The binder covers a helical face of a plasmid stabilization protein from Morganellaceae, where a patch of aromatic and aliphatic side chains lies among charged ones.

Target sequence: MITISWEETAQTDREKIYLYFFEQAGLLLADEIDAKFVEMAELLKVTPYAGIKARNSPDERYRKLVVPHFPFIMLYRYDEDMENIKILRILHTARRIAGLF

Starting nanobody: DVQLVESGGGLVQAGGSLRLSCAASGFTFSSYAMYWGRQAPGKGREWVSGINRDGDFTAYASSVKGRFTISRDNAKNTLYLQMNNLKPEDTALYYCARLHEDSSGRLTFYWGQGTQVTVSS

Predicted complex (target, then binder):
């Protein structure tokens, strides 16, 4: 059974995004966006290869998943042996991910 | 036990200032984003301001932006709200809140008991 864990950096990303949309658009949109992140993480339990390989990453276990309807990607690592997906970052789609590893 | 204890409320004239404090215990304060919310008589609870765990990113409701300042002292496990240029519409019970994950993984709030702020015209 695949488990999801969130790295501290990914939780920090979630919090900053939540605060940002809370200020810019109000709680309803902030909640909707965060709910989408959780939904996409749950998708990875069923379809762990749904993301594409992350360029400039240490190996093929690092993947990025586009979040529908919002300008974010979720950077994750799937460990087949441990049956674990670790959400590493949530980034704006225009951000370079080189050097994040 | 998680405890959030607000203080510093009171009666103040319009145009005045107050500083609210929230003493946190029972958890690692520096690991959590923190918020202030308020509830006016006959209204639902609304958010006021938020701050991330390191204190380097803050957010404000449009009604308080430029007048209120959120801050935190992680060494003292204390959250603050400096309220300047207070208006009668700021009259409310003010709550501090911790942002955390519920059992389904969604972000949600744990609320304190509140401190009353009353602004007279």
């Amino acid at each position: 059974m695949i488990t999801i864990s969130w790295e501290e950096t990914a939780q920090t990303d979630r919090e900053k995004i939540y605060l940002y949309f809370f200020e810019q658009a109000g709680l309803l949109l902030a909640d909707e966006i965060d709910a989408k992140f959780v939904e996409m993480a749950e998708l990875l339990k069923v379809t762990p290869y749904a993301g594409i390989k992350a360029r400039n990453s240490p190996d093929e276990r690092y993947r990025k998943l586009v979040v529908p309807h919002f300008p974010f990607i979720m950077l994750y690592r799937y460990d087949e042996d441990m049956e674990n997906i670790k959400i590493l970052r949530i980034l704006h789609t225009a951000r370079r991910i080189a050097g994040l590893f | 036990d998680v405890q959030l204890v607000e203080s510093g409320g009171g009666l103040v004239q319009a145009g005045g200032s107050l500083r609210l404090s929230c003493a946190a215990s029972g958890f690692t304060f520096s690991s959590y984003a923190m918020y202030w919310g308020r509830q006016a008589p006959g209204k639902g609870r609304e958010w006021v301001s938020g701050i991330n765990r390191d204190g380097d990113f803050t957010a404000y409701a449009s009604s308080v932006k430029g007048r209120f300042t959120i801050s935190r002292d992680n060494a003292k496990n204390t959250l603050y709200l400096q309220m300047n240029n207070l208006k009668p519409e700021d009259t409310a019970l003010y709550y501090c809140a911790r942002l955390h994950e519920d059992s389904s993984g969604r972000l949600t709030f744990y609320w304190g008991q509140g401190t009353q702020v009353t602004v007279s015209s």

Numbering is sequential along each chain and follows no antibody scheme. At the outset, binder Y35, W47, F57, L99, L107 and F109 gather around target Y18, L19 and F22. Binder R53 forms salt bridges with target E8 and E15, E101 with target R14, and K65 with target E23. Structures and outcomes alike are computational: each verdict rests on a predicted interface, not an assay.

The first candidate combines N52V in CDR2 with L107F in CDR3, and computed binding goes up sharply. V52 rests against target E15, K16 and L19, where the asparagine made only marginal contact. F107 keeps the leucine's partners, target R14, Y18 and D34, and binder D56 gains a salt bridge to target K16. Fuller nonpolar packing may explain the gain, though neither substitution is isolated. This candidate becomes the incumbent, the design on which further substitutions are made.

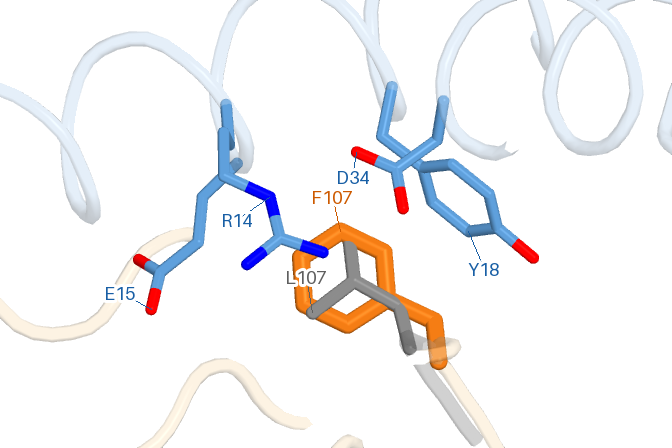
L107F beside target R14, E15, Y18 and D34, with the old side chain gray, the new one orange and target residues blue. Only one of the repeated predictions is pictured each time, with dashes for its possible hydrogen bonds; the text follows the consensus of the predictions, so the two can differ.

A33N in CDR1 with R53K in CDR2 is predicted to be deleterious. N33 hydrogen-bonds to target E15, but K53 keeps neither the arginine's salt bridges to target E8 and E15 nor its backbone hydrogen bond. Positive charge alone seems insufficient here.

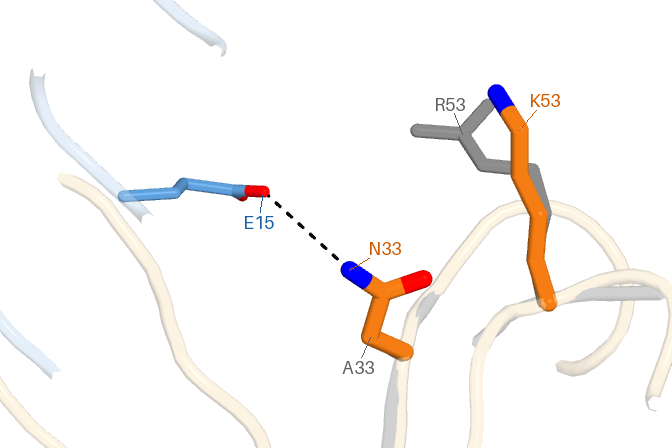
R53K and A33N near target E15, with the old binder laid onto the new pose.

With I51T in CDR2 and F107I, predicted affinity is much lower. Position 51 only grazes target L19 either way. I107 loses target R14, and binder L99 comes off target Y18. A branched side chain may cover this surface less well than a ring.

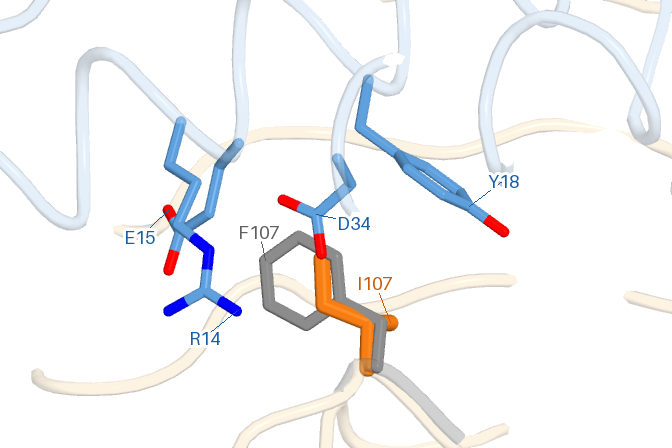
F107I beside target R14, E15, Y18 and D34.

Y35F in CDR1 plus G105V in CDR3 is predicted to be neutral, so the incumbent stays. F35 holds target Y18 and L19 but not F22, and V105 gives up a backbone hydrogen bond to target R14. New packing, including binder A59 against target F22, may compensate.

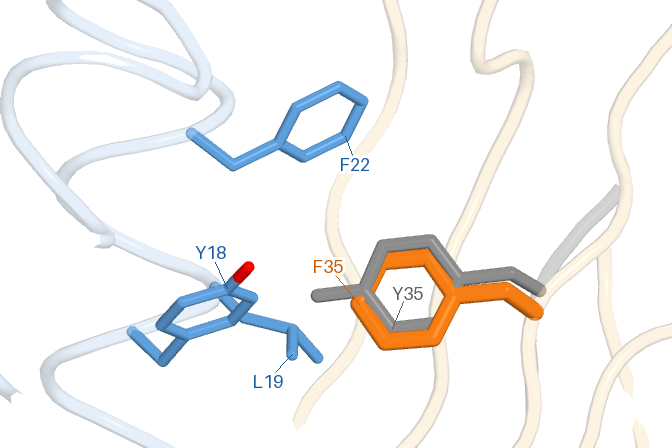
Y35F with target Y18, L19 and F22.

The candidate carrying Y35K and, in CDR3, R106A underperforms in silico. K35 abandons target Y18, L19 and F22, while A106 no longer reaches target A35 and V38. Lysine probably suits the hydrophobic patch poorly, but either loss could matter.

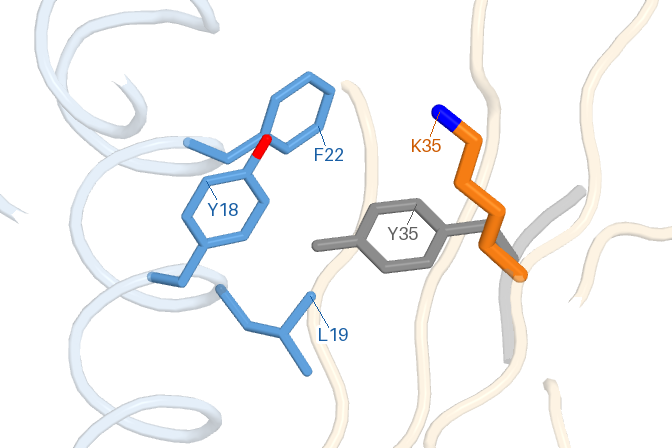
Y35K with target Y18, L19 and F22.

R53H together with S104Q in CDR3 is expected to reduce affinity. H53 leans on target T12 instead of pairing with E8 and E15, and position 104 remains at the fringe of target V38. A shorter, mostly uncharged histidine is plausibly a poor partner for the glutamates.

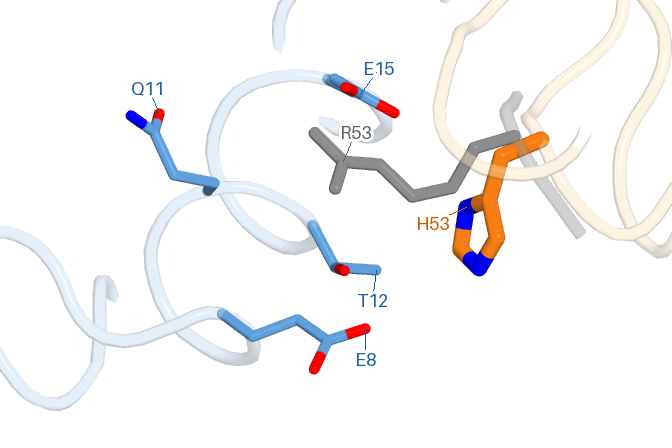
R53H among target E8, Q11, T12 and E15.

Next come E101N and G105P, both in CDR3, and computed binding drops steeply. N101 loses the hydrogen bond to target Q11 and the salt bridge to R14. The backbone bond from position 105 to target R14 also goes, and binder R106 leaves target A35 and V38, suggesting that proline distorts the loop.

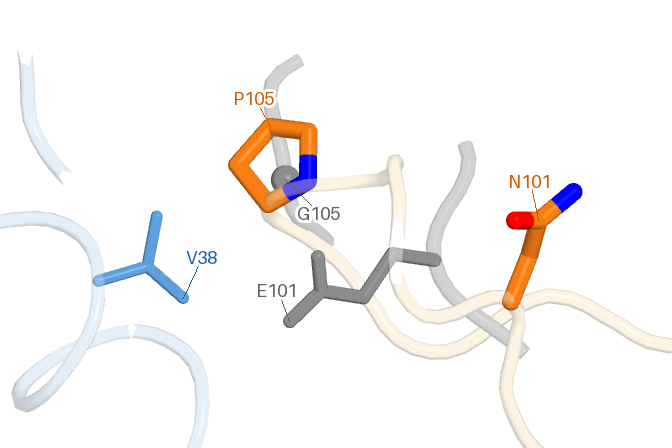
E101N and G105P with target V38, the old binder laid onto the new pose.

D56Q in CDR2 with F107K leaves predicted affinity about the same, and neither is kept. Q56 loses the salt bridge to target K16. K107 still lies against target Y18 and now pairs with target D34, but approaches the like charge of target R14. These gains and costs may cancel.

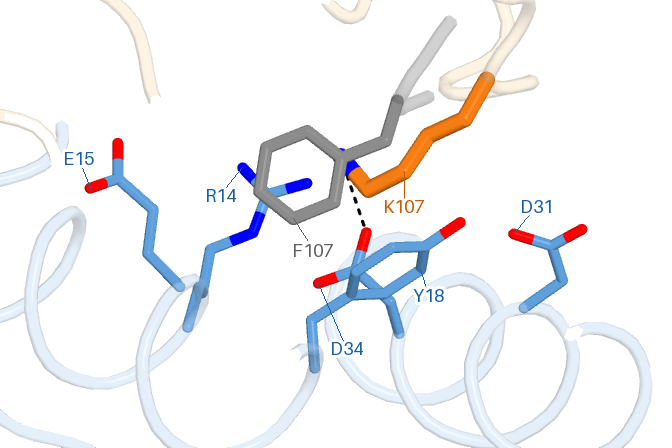
F107K beside target R14, E15, Y18, D31 and D34.

Pairing I51W with E101Q lowers computed binding. Q101 retains the hydrogen bond to target Q11 without the salt bridge to R14. W51 hardly meets the target, yet binder R53 loses its backbone bond to target E15, and D56 its bridge to target K16. The bulky tryptophan may be displacing CDR2.

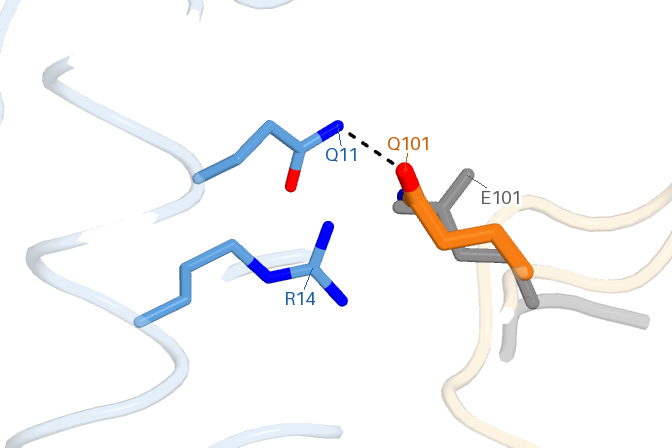
E101Q with target Q11 and R14.

A candidate with F57Y in CDR2 and S104G outperforms in silico and becomes the incumbent. Y57 stays on target K16 and L19 but lets go of Y20, while G104, like the serine, only brushes target V38. The contacts do not explain the improvement.

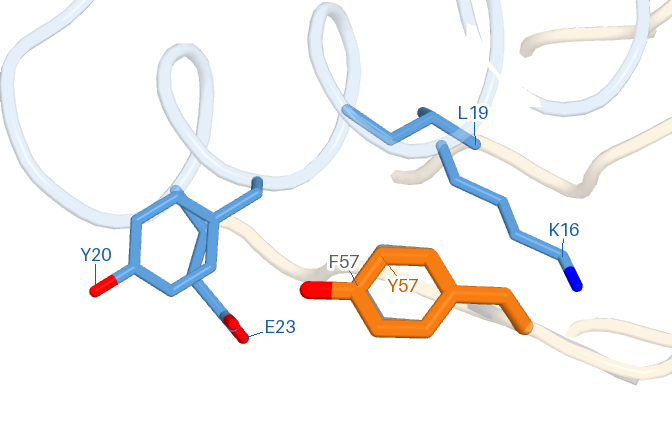
F57Y beside target K16, L19, Y20 and E23.

G50V in CDR2 with G105I is predicted to be strongly deleterious. No reliable binding arrangement emerges, so new contacts cannot be read. G50 sits at the edge of target L19 in the incumbent, and G105 bonds through the backbone to target R14. Since valine is tolerated at 105 in an earlier candidate, crowding at 50 is one possible cause.

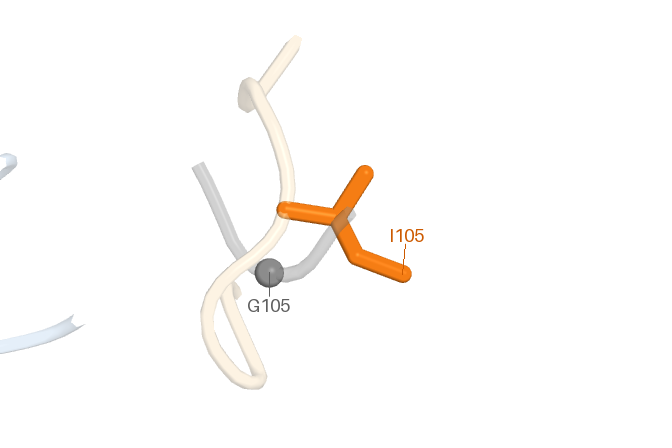
G105I, with the variant laid onto the earlier design's pose.

I51L and R53N together send computed binding far down. Position 51 remains peripheral, whereas N53 loses the arginine's packing on target Q11 and E15, along with its salt bridge and backbone bond to E15. Asparagine probably lacks both the reach and the charge for this acidic spot.

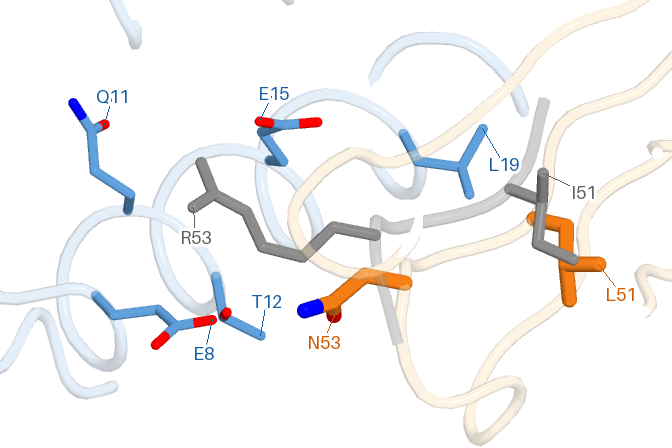
R53N and I51L with target E8, Q11, T12, E15 and L19.

The CDR1 substitutions Y32R and A33K are expected to reduce affinity greatly. The modelled complex is too uncertain to assign contacts. In the incumbent, Y32 skims target E15 and A33 sits against it, so adding positive charge near a glutamate evidently guarantees nothing.

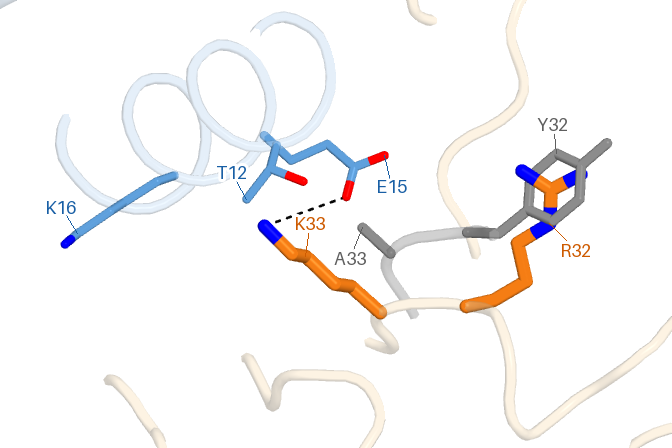
A33K and Y32R near target T12, E15 and K16.

For E101Y with F107L, predicted affinity is far lower. Y101 replaces polar bonds to target Q11 and R14 with simple packing. L107 loses target R14, and binder L99 and R106 lose their packing too. The pattern resembles that of I107, although the tyrosine may share the blame.

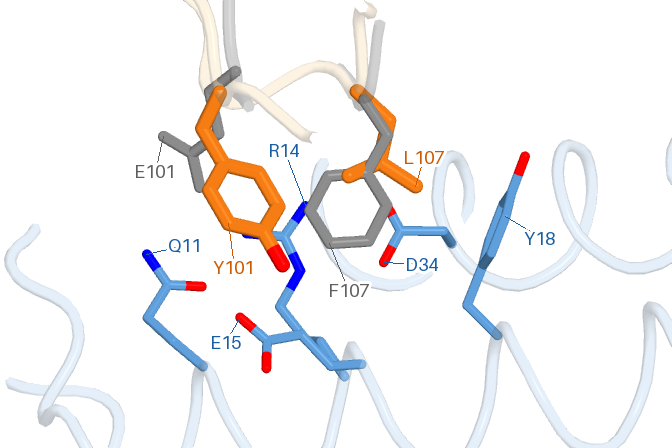
F107L and E101Y beside target Q11, R14, E15, Y18 and D34.

Y57L with E101Q is predicted to be beneficial, and both pass into the incumbent. L57 preserves contact with target K16 and L19, so a ring appears unnecessary there. Q101 again keeps target Q11 while giving up the R14 salt bridge. Binder R53 regains target E8 and F107 reaches target E15, though other contacts with E15 lapse. Because E101Q also appears in a losing pair, the accompanying substitution or the background probably makes the difference.

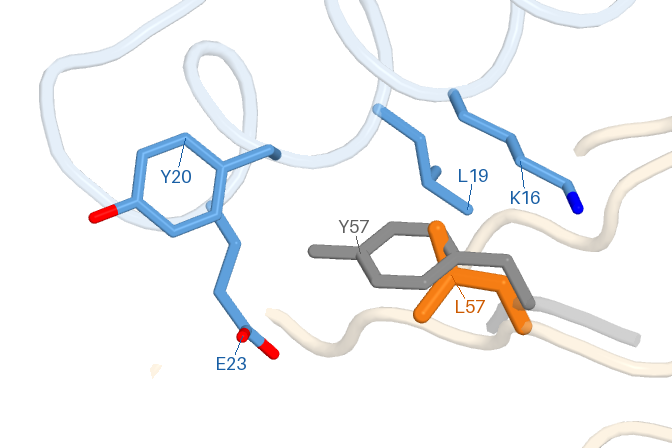
Y57L beside target K16, L19, Y20 and E23.

Y35V combined with G105D underperforms by a wide margin in silico. D105 maintains the backbone bond to target R14, but V35 has no stable hold on target Y18, L19 or F22. Valine is probably too short to span the patch.

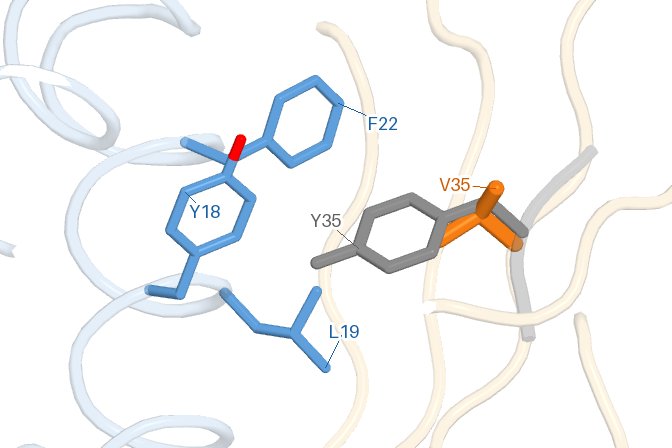
Y35V with target Y18, L19 and F22.

With F107G and F109L in CDR3, computed binding falls heavily. The binder cannot be placed with confidence. Both original rings contact target Y18, and F107 also covers target R14, E15 and D34, so their removal plausibly strips the loop of its anchor.

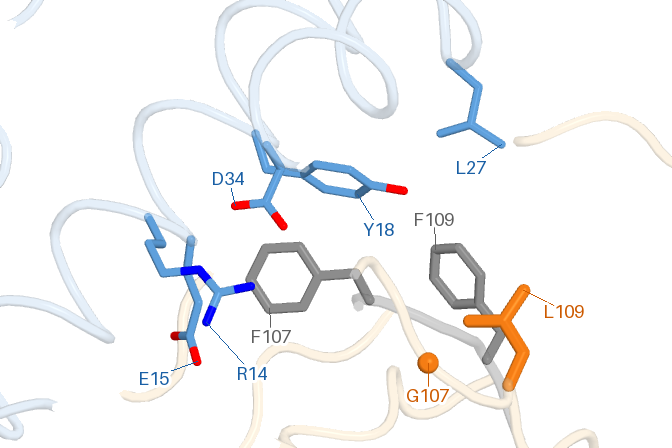
F107G and F109L laid onto the earlier design's pose, with target R14, E15, Y18, L27 and D34.

A33Y plus R53T is expected to reduce affinity. Y33 spreads across target E15, K16 and L19, but T53 forfeits the salt bridges to target E8 and E15. The added packing apparently does not repay that loss.

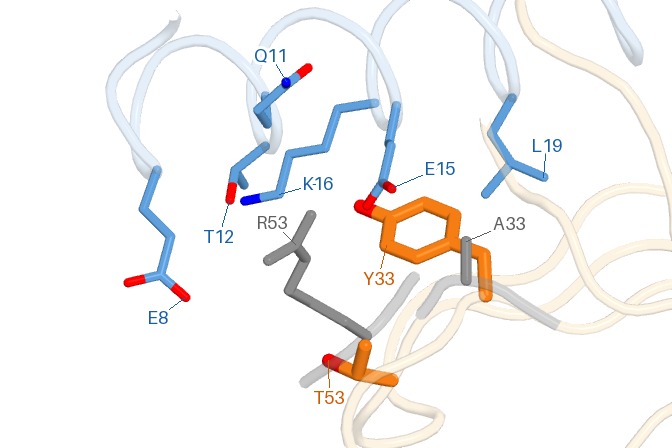
A33Y and R53T among target E8, Q11, T12, E15, K16 and L19.

The best design overall carries N52V, F57L (by way of tyrosine), E101Q, S104G and L107F. Its predicted affinity is far higher than that of the starting nanobody, and its interface is modelled with confidence.

Final sequence: DVQLVESGGGLVQAGGSLRLSCAASGFTFSSYAMYWGRQAPGKGREWVSGIVRDGDLTAYASSVKGRFTISRDNAKNTLYLQMNNLKPEDTALYYCARLHQDSGGRFTFYWGQGTQVTVSS

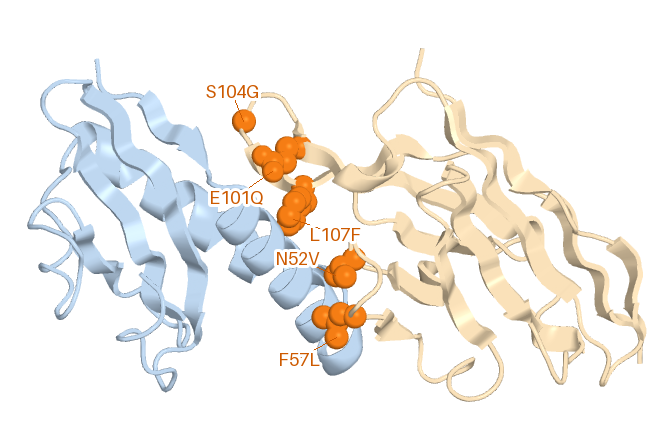
The whole final complex, with the target pale blue, the binder pale orange and side chains that differ from the start as orange spheres.

The predictions favor a binder that covers target Y18, L19 and F22 with nonpolar side chains and pairs with the surrounding charges. Because substitutions come in pairs, preferences at single positions are inferences. On the binder, the clearest are an aromatic ring at 35, arginine at 53 facing target E8 and E15, and phenylalanine at 107, where a lysine paired with target D34 also appears tolerable. Valine at 52 and leucine at 57 suit the area around target K16 and L19, and glutamine or glutamate at 101 supplies the hydrogen bond to target Q11. Binder W47, L99, R106 and F109 add packing, while D56 and K65 pair with target K16 and E23, respectively.

The predictions disfavor candidates with a short or charged residue at binder 35, any tested replacement of R53, smaller nonpolar residues at 107, or proline at 105. They also argue against enlarging G50 and G105 together and against placing basic residues at both 32 and 33.